# Side-chain changes in a nanobody against a Kovacikia minuta glycosyltransferase

The target was a glycosyltransferase family A protein from Kovacikia minuta, possibly a single domain of it. The site spanned a helix, a loop and the adjoining strand. All structures and binding outcomes here were computed, and none came from an assay.

Target sequence: MPKSVPSPISLIVTVYNRAAYLPLTLDRILAQTQPNFELLIWDDGSTDNSLQIAQSYAFTDDRIRVISAPHQGISLSLKSAIALHLLSLPRLGR

Starting nanobody: QVQLVESGGGSVQAGGSLRLSCVASGDISSLLYAGWFRQAPGKEREGVAALEVRDGTTYYADSVKGRFTVSLDNAKNTVYLQMNSLKPEDTALYYCAAKRPGFYTSLSASGMDYWGQGTQVTVSA

The predicted pose of the binder on its target:
Amino acid sequence: MPKSVPSPISLIVTVYNRAAYLPLTLDRILAQTQPNFELLIWDDGSTDNSLQIAQSYAFTDDRIRVISAPHQGISLSLKSAIALHLLSLPRLGR
Amino acid sequence: QVQLVESGGGSVQAGGSLRLSCVASGDISSLLYAGWFRQAPGKEREGVAALEVRDGTTYYADSVKGRFTVSLDNAKNTVYLQMNSLKPEDTALYYCAAKRPGFYTSLSASGMDYWGQGTQVTVSA
């Protein structure tokens, strides 16, 4: 059954070896008053606890998705995350 | 494919304990995550406790830390949830869930590949 769904705000966070700072960023995003968002956390092959931290947030908040990828650097990670997001968007009005 | 069957739910007074079991029909050692979610009436499904099958790293909702323990018995293909010091707000339908390895590795409810039918836990004041 089709339904009118407001478009969520799409947020992308790329992370590489930033376990000490990732909770601050995520807590700020979650504290925003706009509840209708999707958050993609792209872990760029971290070797610290960054991935585990991202997963702990996703575990209790279904708006958060996590990708674990081999390290490729922030520019390519951001491009990959944006491309993946665009491919997953539903087609509107056809 | 993997089937998950929960057991151990029931009614208990506040302060009591229950142990939930989730038996998998397939080899649980081939999974990435296994764990427990719950849904109370009128609320969204939320994560309770989960673990990484490979290395045993555990994840807990803040509301259950120190009271609940998730564990895995590979030989029995079973994931357990030990629930101690139960509170009325723990009342919910508890689901076992699991995630296959893959590109999308999200530990969220929407990221899980396999779900049990759920077992009811009711905690009275």

Numbering runs sequentially along each chain, without an antibody scheme. All mutations were in the binder, and the starting nanobody was the first running best.

## 1. Ser106 and Ala109

The first candidate changed Ser106 to Ile and Ala109 to Ser in CDR3. Ser106 had grazed the target's Gln55, Ala58 and Ile64 to Val66, while Ala109's backbone hydrogen-bonded to target Asp62. The pair was a large predicted downgrade to binding. No reliable pose emerged; isoleucine may have crowded the strand.

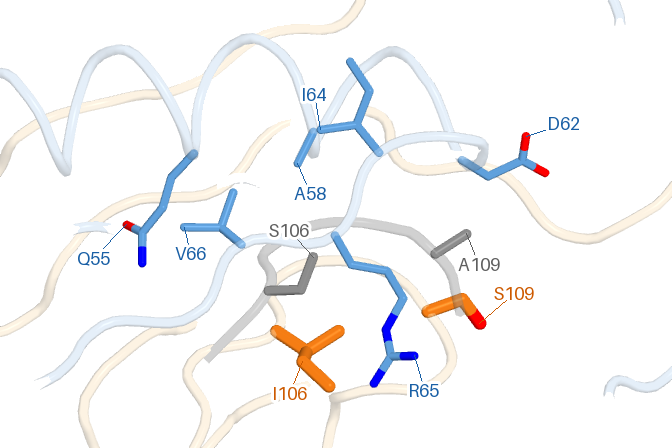
Ser106 to Ile and Ala109 to Ser near target Gln55, Asp62 and Val66, with old side chains gray, new ones orange and target residues blue. The close-ups each come from a single predicted structure, whose polar contacts are dashed; the text goes by what most predictions agree on, which may be fewer bonds.

## 2. Ala50 and Ser110

Ala50 to Phe accompanied Ser110 to His. Ala50 had packed against target Phe59, and Ser110 had hydrogen-bonded to target Asp62 through backbone and side chain. Under these mutations, predicted affinity fell sharply. The binder could not be placed confidently, perhaps because either ring was too bulky.

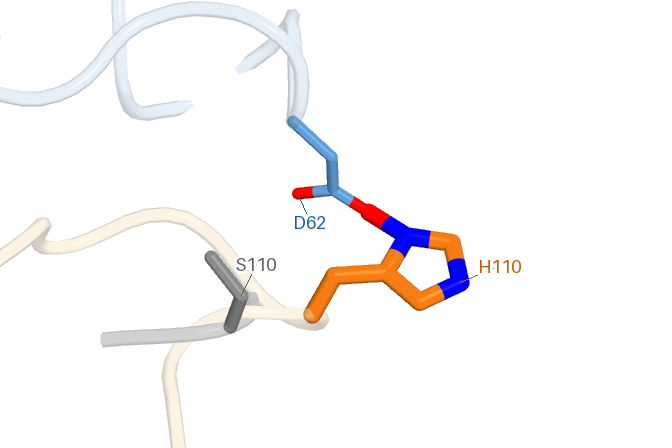
Ser110 to His beside target Asp62.

## 3. Tyr104, Thr105 and Leu107

This candidate combined Tyr104 to Arg, Thr105 to Arg and Leu107 to Val. Tyr104 had contacted target Ile67 and Leu84; the other two hydrogen-bonded to target Gln55, with Leu107 also against Phe59. When these were introduced, the modelled complex was much weaker. Its pose was uncertain, and arginines plausibly suited the partly hydrophobic surface poorly.

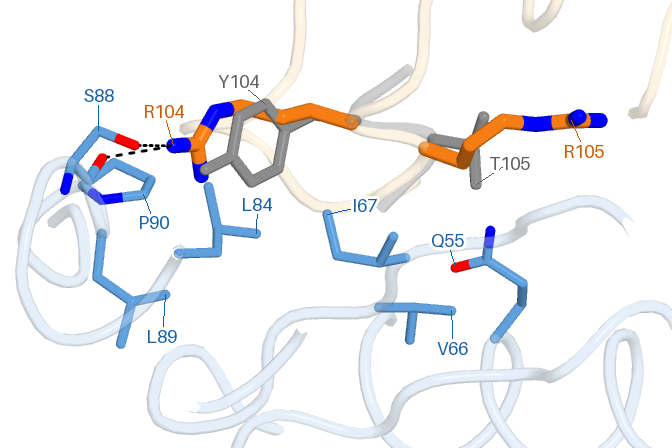
Tyr104 to Arg and Thr105 to Arg near target Gln55, Ile67 and Leu84.

## 4. Phe103 and Leu107

Phe103 to Ile was paired with Leu107 to Pro. Phe103 had rested on target Trp42 and Ile67, and Leu107 on target Gln55 and Phe59. The pair was a predicted upgrade and became the running best.

Ile103 kept the Ile67 contact. Pro107, lacking an amide hydrogen, gave up the backbone bond to Gln55 but kept its packing. Binder Thr105 gained a backbone-to-backbone bond with target Val66, suggesting that proline helped align the loop with the strand.

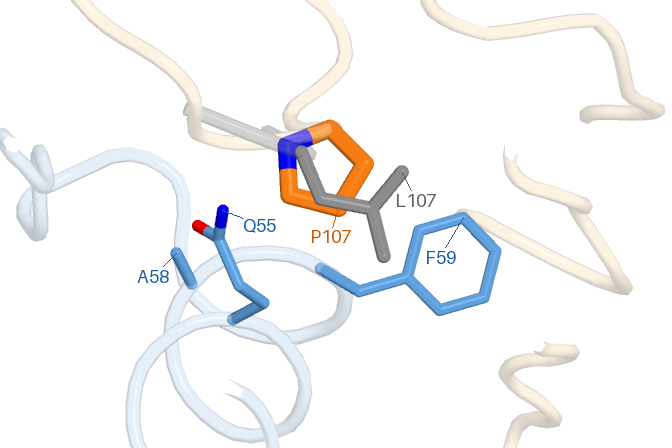
Leu107 to Pro beside target Gln55, Ala58 and Phe59.

## 5. Met112

Met112 to Phe altered a CDR3 residue with no persistent target contact. Predicted affinity went up, and the mutation was carried forward. Phe112 also stayed off the target, but binder Thr105 traded its backbone bond to target Gln55 for another bond to Val66. The ring may have supported the loop internally.

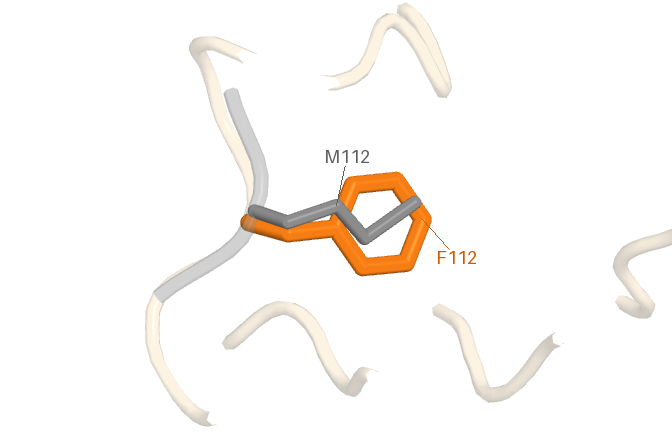
Met112 to Phe, with no target residue close enough to draw.

## 6. Tyr104, Thr105 and Pro107

The mutations were Tyr104 to Glu, Thr105 to Asp and Pro107 to Gly. Tyr104 had covered target Leu40, Arg65, Ile67 and Leu84, Thr105 had bonded to Gln55 and Val66, and Pro107 had contacted Gln55 and Phe59. The modelled complex was far weaker and lacked a dependable pose. Added charge or glycine's flexibility could have been responsible.

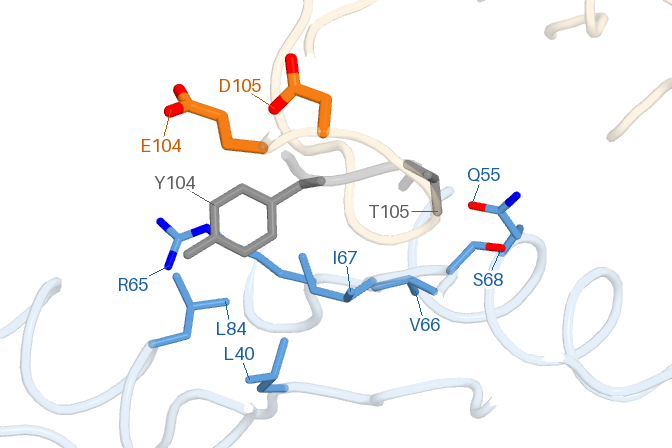
Tyr104 to Glu and Thr105 to Asp, overlaid on the earlier pose near target Gln55, Val66 and Ile67.

## 7. Ile103 and Pro107

Ile103 to Tyr came with Pro107 to Leu. Ile103 had touched target Ile67 and Leu84, and Pro107 target Gln55 and Phe59. This amounted to a large downgrade in predicted binding. Leu107 restored the backbone bond to Gln55, but Tyr103 missed Leu84 and binder Thr105 lost a bond to Val66. Loop shape may have mattered more than the recovered bond.

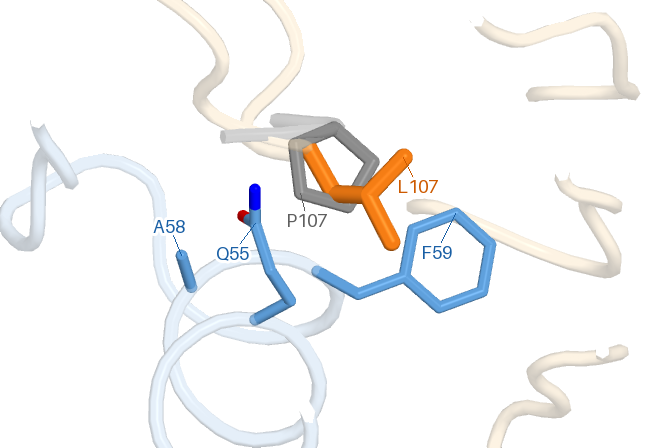
Pro107 to Leu beside target Gln55, Ala58 and Phe59.

## 8. Tyr59, Pro107 and Ser110

This candidate carried Tyr59 to Arg, Pro107 to Lys and Ser110 to Arg. Binder Tyr59 and Pro107 had lain against the target helix at Gln55 and Phe59, while Ser110 bonded to target Asp62. Computed affinity dropped steeply. No credible pose formed, possibly because long, charged chains replaced well-fitted groups.

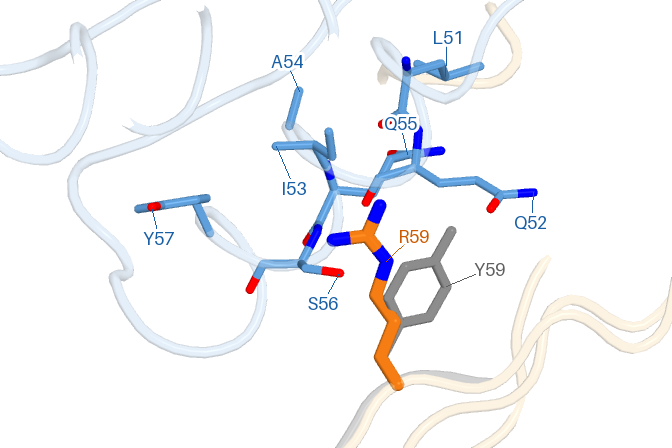
Tyr59 to Arg, overlaid on the earlier pose near target Gln52, Gln55 and Ser56.

## 9. Asp55, Ser108 and Ala109

Asp55 to Ser in CDR2 joined Ser108 to Asn and Ala109 to Ile. Binder Asp55 had no lasting contact, Ser108 rested on target Asp62, and Ala109 only brushed it. With these mutations the modelled complex was tighter, giving a new running best.

Asn108 hydrogen-bonded to Asp62 and reached target Arg65, while Ile109 packed against Asp62 and bonded to it through the backbone. Ser55 made no steady contact. Fuller engagement of Asp62 probably helped, though no mutation was isolated.

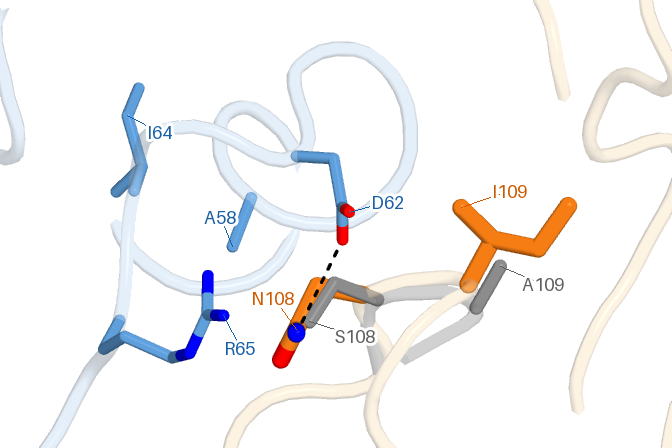
Ser108 to Asn and Ala109 to Ile near target Asp62 and Arg65.

## 10. Tyr59

Tyr59 to Ser replaced a CDR2 ring that spanned target Gln52, Gln55, Ser56 and Phe59 and hydrogen-bonded to Gln55. It was a predicted downgrade. Ser59 retained only the Phe59 contact, and binder Asn108 lost hold of target Asp62. Serine was probably too short to cover the helix.

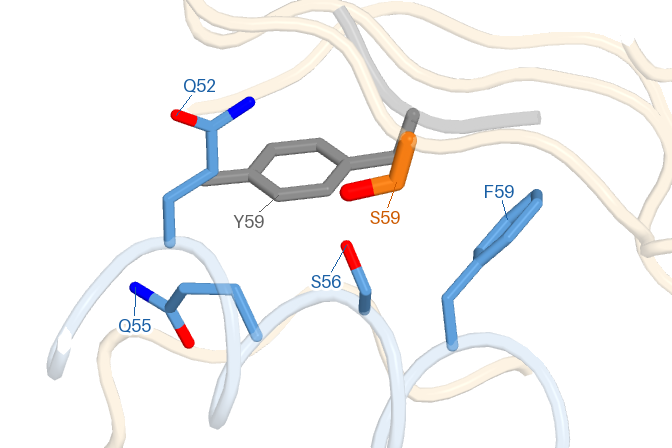
Tyr59 to Ser beside target Gln52, Gln55, Ser56 and Phe59.

## 11. Tyr33 and Tyr104

Tyr33 to Pro was combined with Tyr104 to Phe. Tyr33, in CDR1, had hydrogen-bonded to target Gln55, and Tyr104 had packed against target Leu40, Arg65 and Ile67. Predicted affinity went down substantially. Pro33 made no steady contact, while Phe104 exchanged Leu40 for Leu84. Losing the Gln55 bond was a plausible cause, although both mutations removed a hydroxyl.

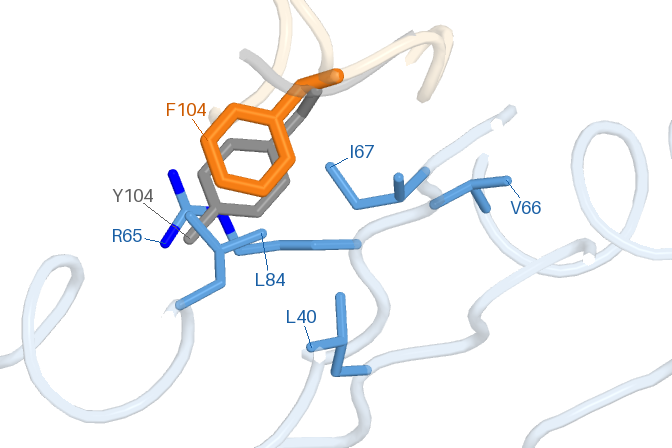
Tyr104 to Phe among target Leu40, Arg65, Ile67 and Leu84.

## 12. Tyr104

Tyr104 to Asp was tested alone, replacing the ring against target Leu40, Arg65 and Ile67. When it was introduced, the modelled complex was much weaker. Asp104 formed a salt bridge with Arg65 but lost the packing, and binder Phe37 left target Phe59. An exposed charge pair apparently could not replace hydrophobic coverage.

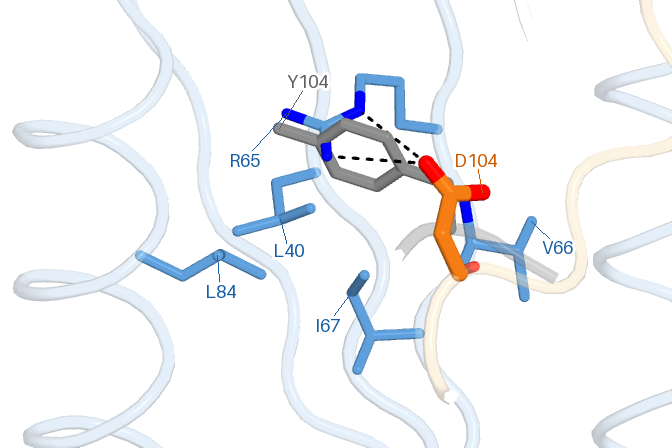
Tyr104 to Asp among target Leu40, Arg65, Ile67 and Leu84.

## 13. Tyr33 and Thr105

Tyr33 to Ile accompanied Thr105 to Lys. Both original residues had hydrogen-bonded to target Gln55, and Thr105 also bonded to Val66 and touched Ser68. The pair was a major predicted downgrade. No trustworthy pose remained, perhaps because neither replacement could reproduce the hydroxyl bonds.

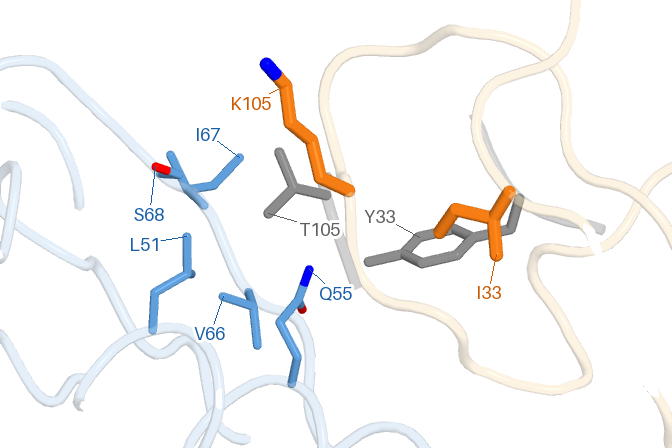
Thr105 to Lys and Tyr33 to Ile near target Gln55, Val66 and Ser68.

## 14. Tyr33, Asn108 and Phe112

The mutations were Tyr33 to Phe, Asn108 to Ser and Phe112 to Met. Tyr33 had bonded to target Gln55, Asn108 had engaged target Asp62 and Arg65, and Phe112 had no steady contact. Computed affinity went down.

Phe33 only skimmed Gln55, and Ser108 kept Asp62 but lost Arg65. Met112 stayed off the target, while binder Thr105 lost a bond to Val66, consistent with Phe112 having supported the loop.

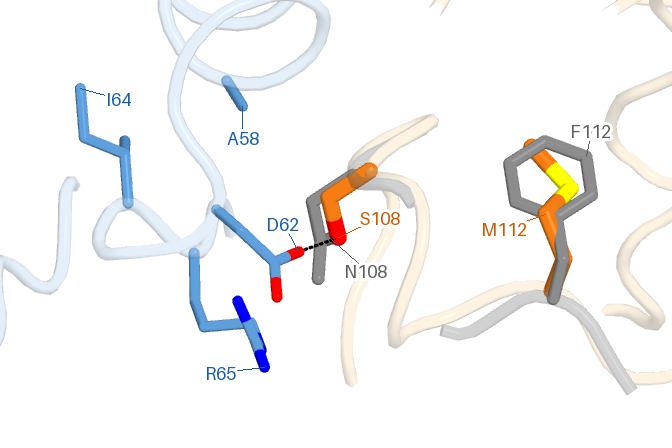
Asn108 to Ser and Phe112 to Met, with target Asp62 and Arg65.

## 15. Asn108

Asn108 to Val replaced the amide that bonded to target Asp62 and lay against Arg65. The predicted complex was far weaker, with no convincing pose. A branched, nonpolar side chain probably fitted poorly between these charged residues.

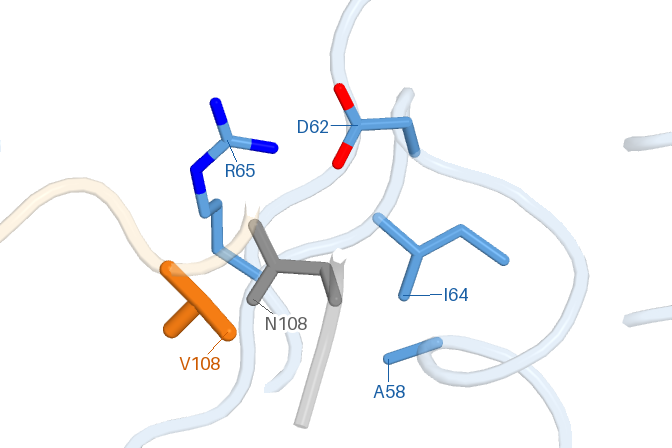
Asn108 to Val, overlaid on the earlier pose near target Asp62 and Arg65.

## 16. Pro107

Pro107 to Val changed the residue resting on target Gln55 and Phe59. It was a large downgrade to predicted binding. Val107 kept both contacts and added a backbone bond to Gln55, but binder Ser106 lost contacts with Gln55 and Val66, and Ile109 its bond to Asp62. Proline's value therefore seemed to lie in positioning its neighbours.

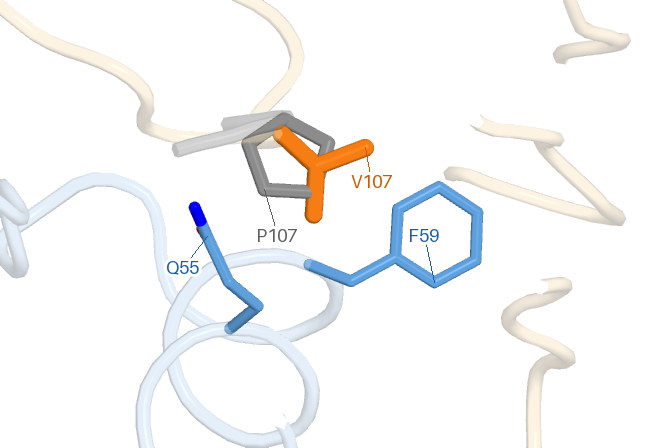
Pro107 to Val beside target Gln55 and Phe59.

## 17. Tyr104, Asn108 and Ser110

This candidate combined Tyr104 to Glu, Asn108 to His and Ser110 to Trp. Tyr104 had covered target Leu40, Arg65 and Ile67, while Asn108 and Ser110 engaged Asp62 and Arg65. Predicted affinity fell markedly. Glu104 touched only Ile67, His108 packed against Ala58 and Asp62 without bonding, and Trp110 hardly reached Asp62. Reduced packing and lost hydrogen bonds probably both contributed.

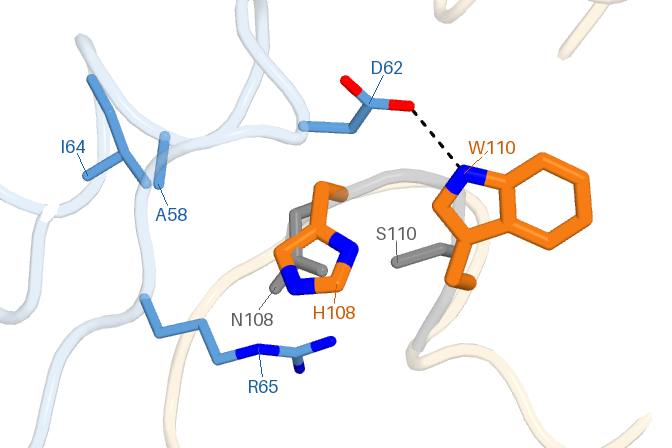
Asn108 to His and Ser110 to Trp near target Asp62 and Arg65.

## What the predictions favored

The best design was candidate 9, carrying Asp55 to Ser, Phe103 to Ile, Leu107 to Pro, Ser108 to Asn, Ala109 to Ile and Met112 to Phe. Its predicted binding was far better than the start's, and its interface was modelled with confidence.

Final nanobody: QVQLVESGGGSVQAGGSLRLSCVASGDISSLLYAGWFRQAPGKEREGVAALEVRSGTTYYADSVKGRFTVSLDNAKNTVYLQMNSLKPEDTALYYCAAKRPGIYTSPNISGFDYWGQGTQVTVSA

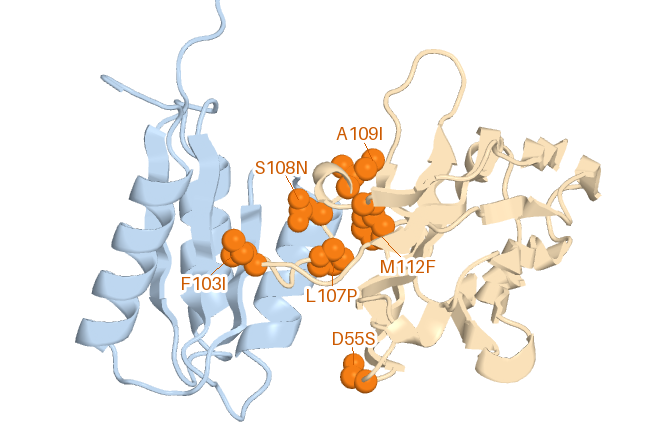
The final complex, with the target pale blue, the binder pale orange and side chains differing from the start as orange spheres.

Against the target helix, the predictions favored binder Tyr59 for broad coverage and hydroxyls at 33 and 105 for Gln55, with Phe37 and Ala50 against target Phe59. Along the strand, they favored Ile103 and aromatic Tyr104 over the patch around target Ile67, and small Thr105 and Ser106 bonding to Val66. Target Asp62 was best met by compact, polar Asn108 and Ser110 and the backbone of Ile109. Pro107 and Phe112 appeared to hold CDR3 in shape.

The predictions disfavored shrinking Tyr59, charging position 104, replacing Pro107 and placing valine at 108. Charged residues at 105 and bulky ones at 110 also fared badly, though only in combinations. A new hydrogen bond or salt bridge did not compensate for lost packing or a disturbed loop.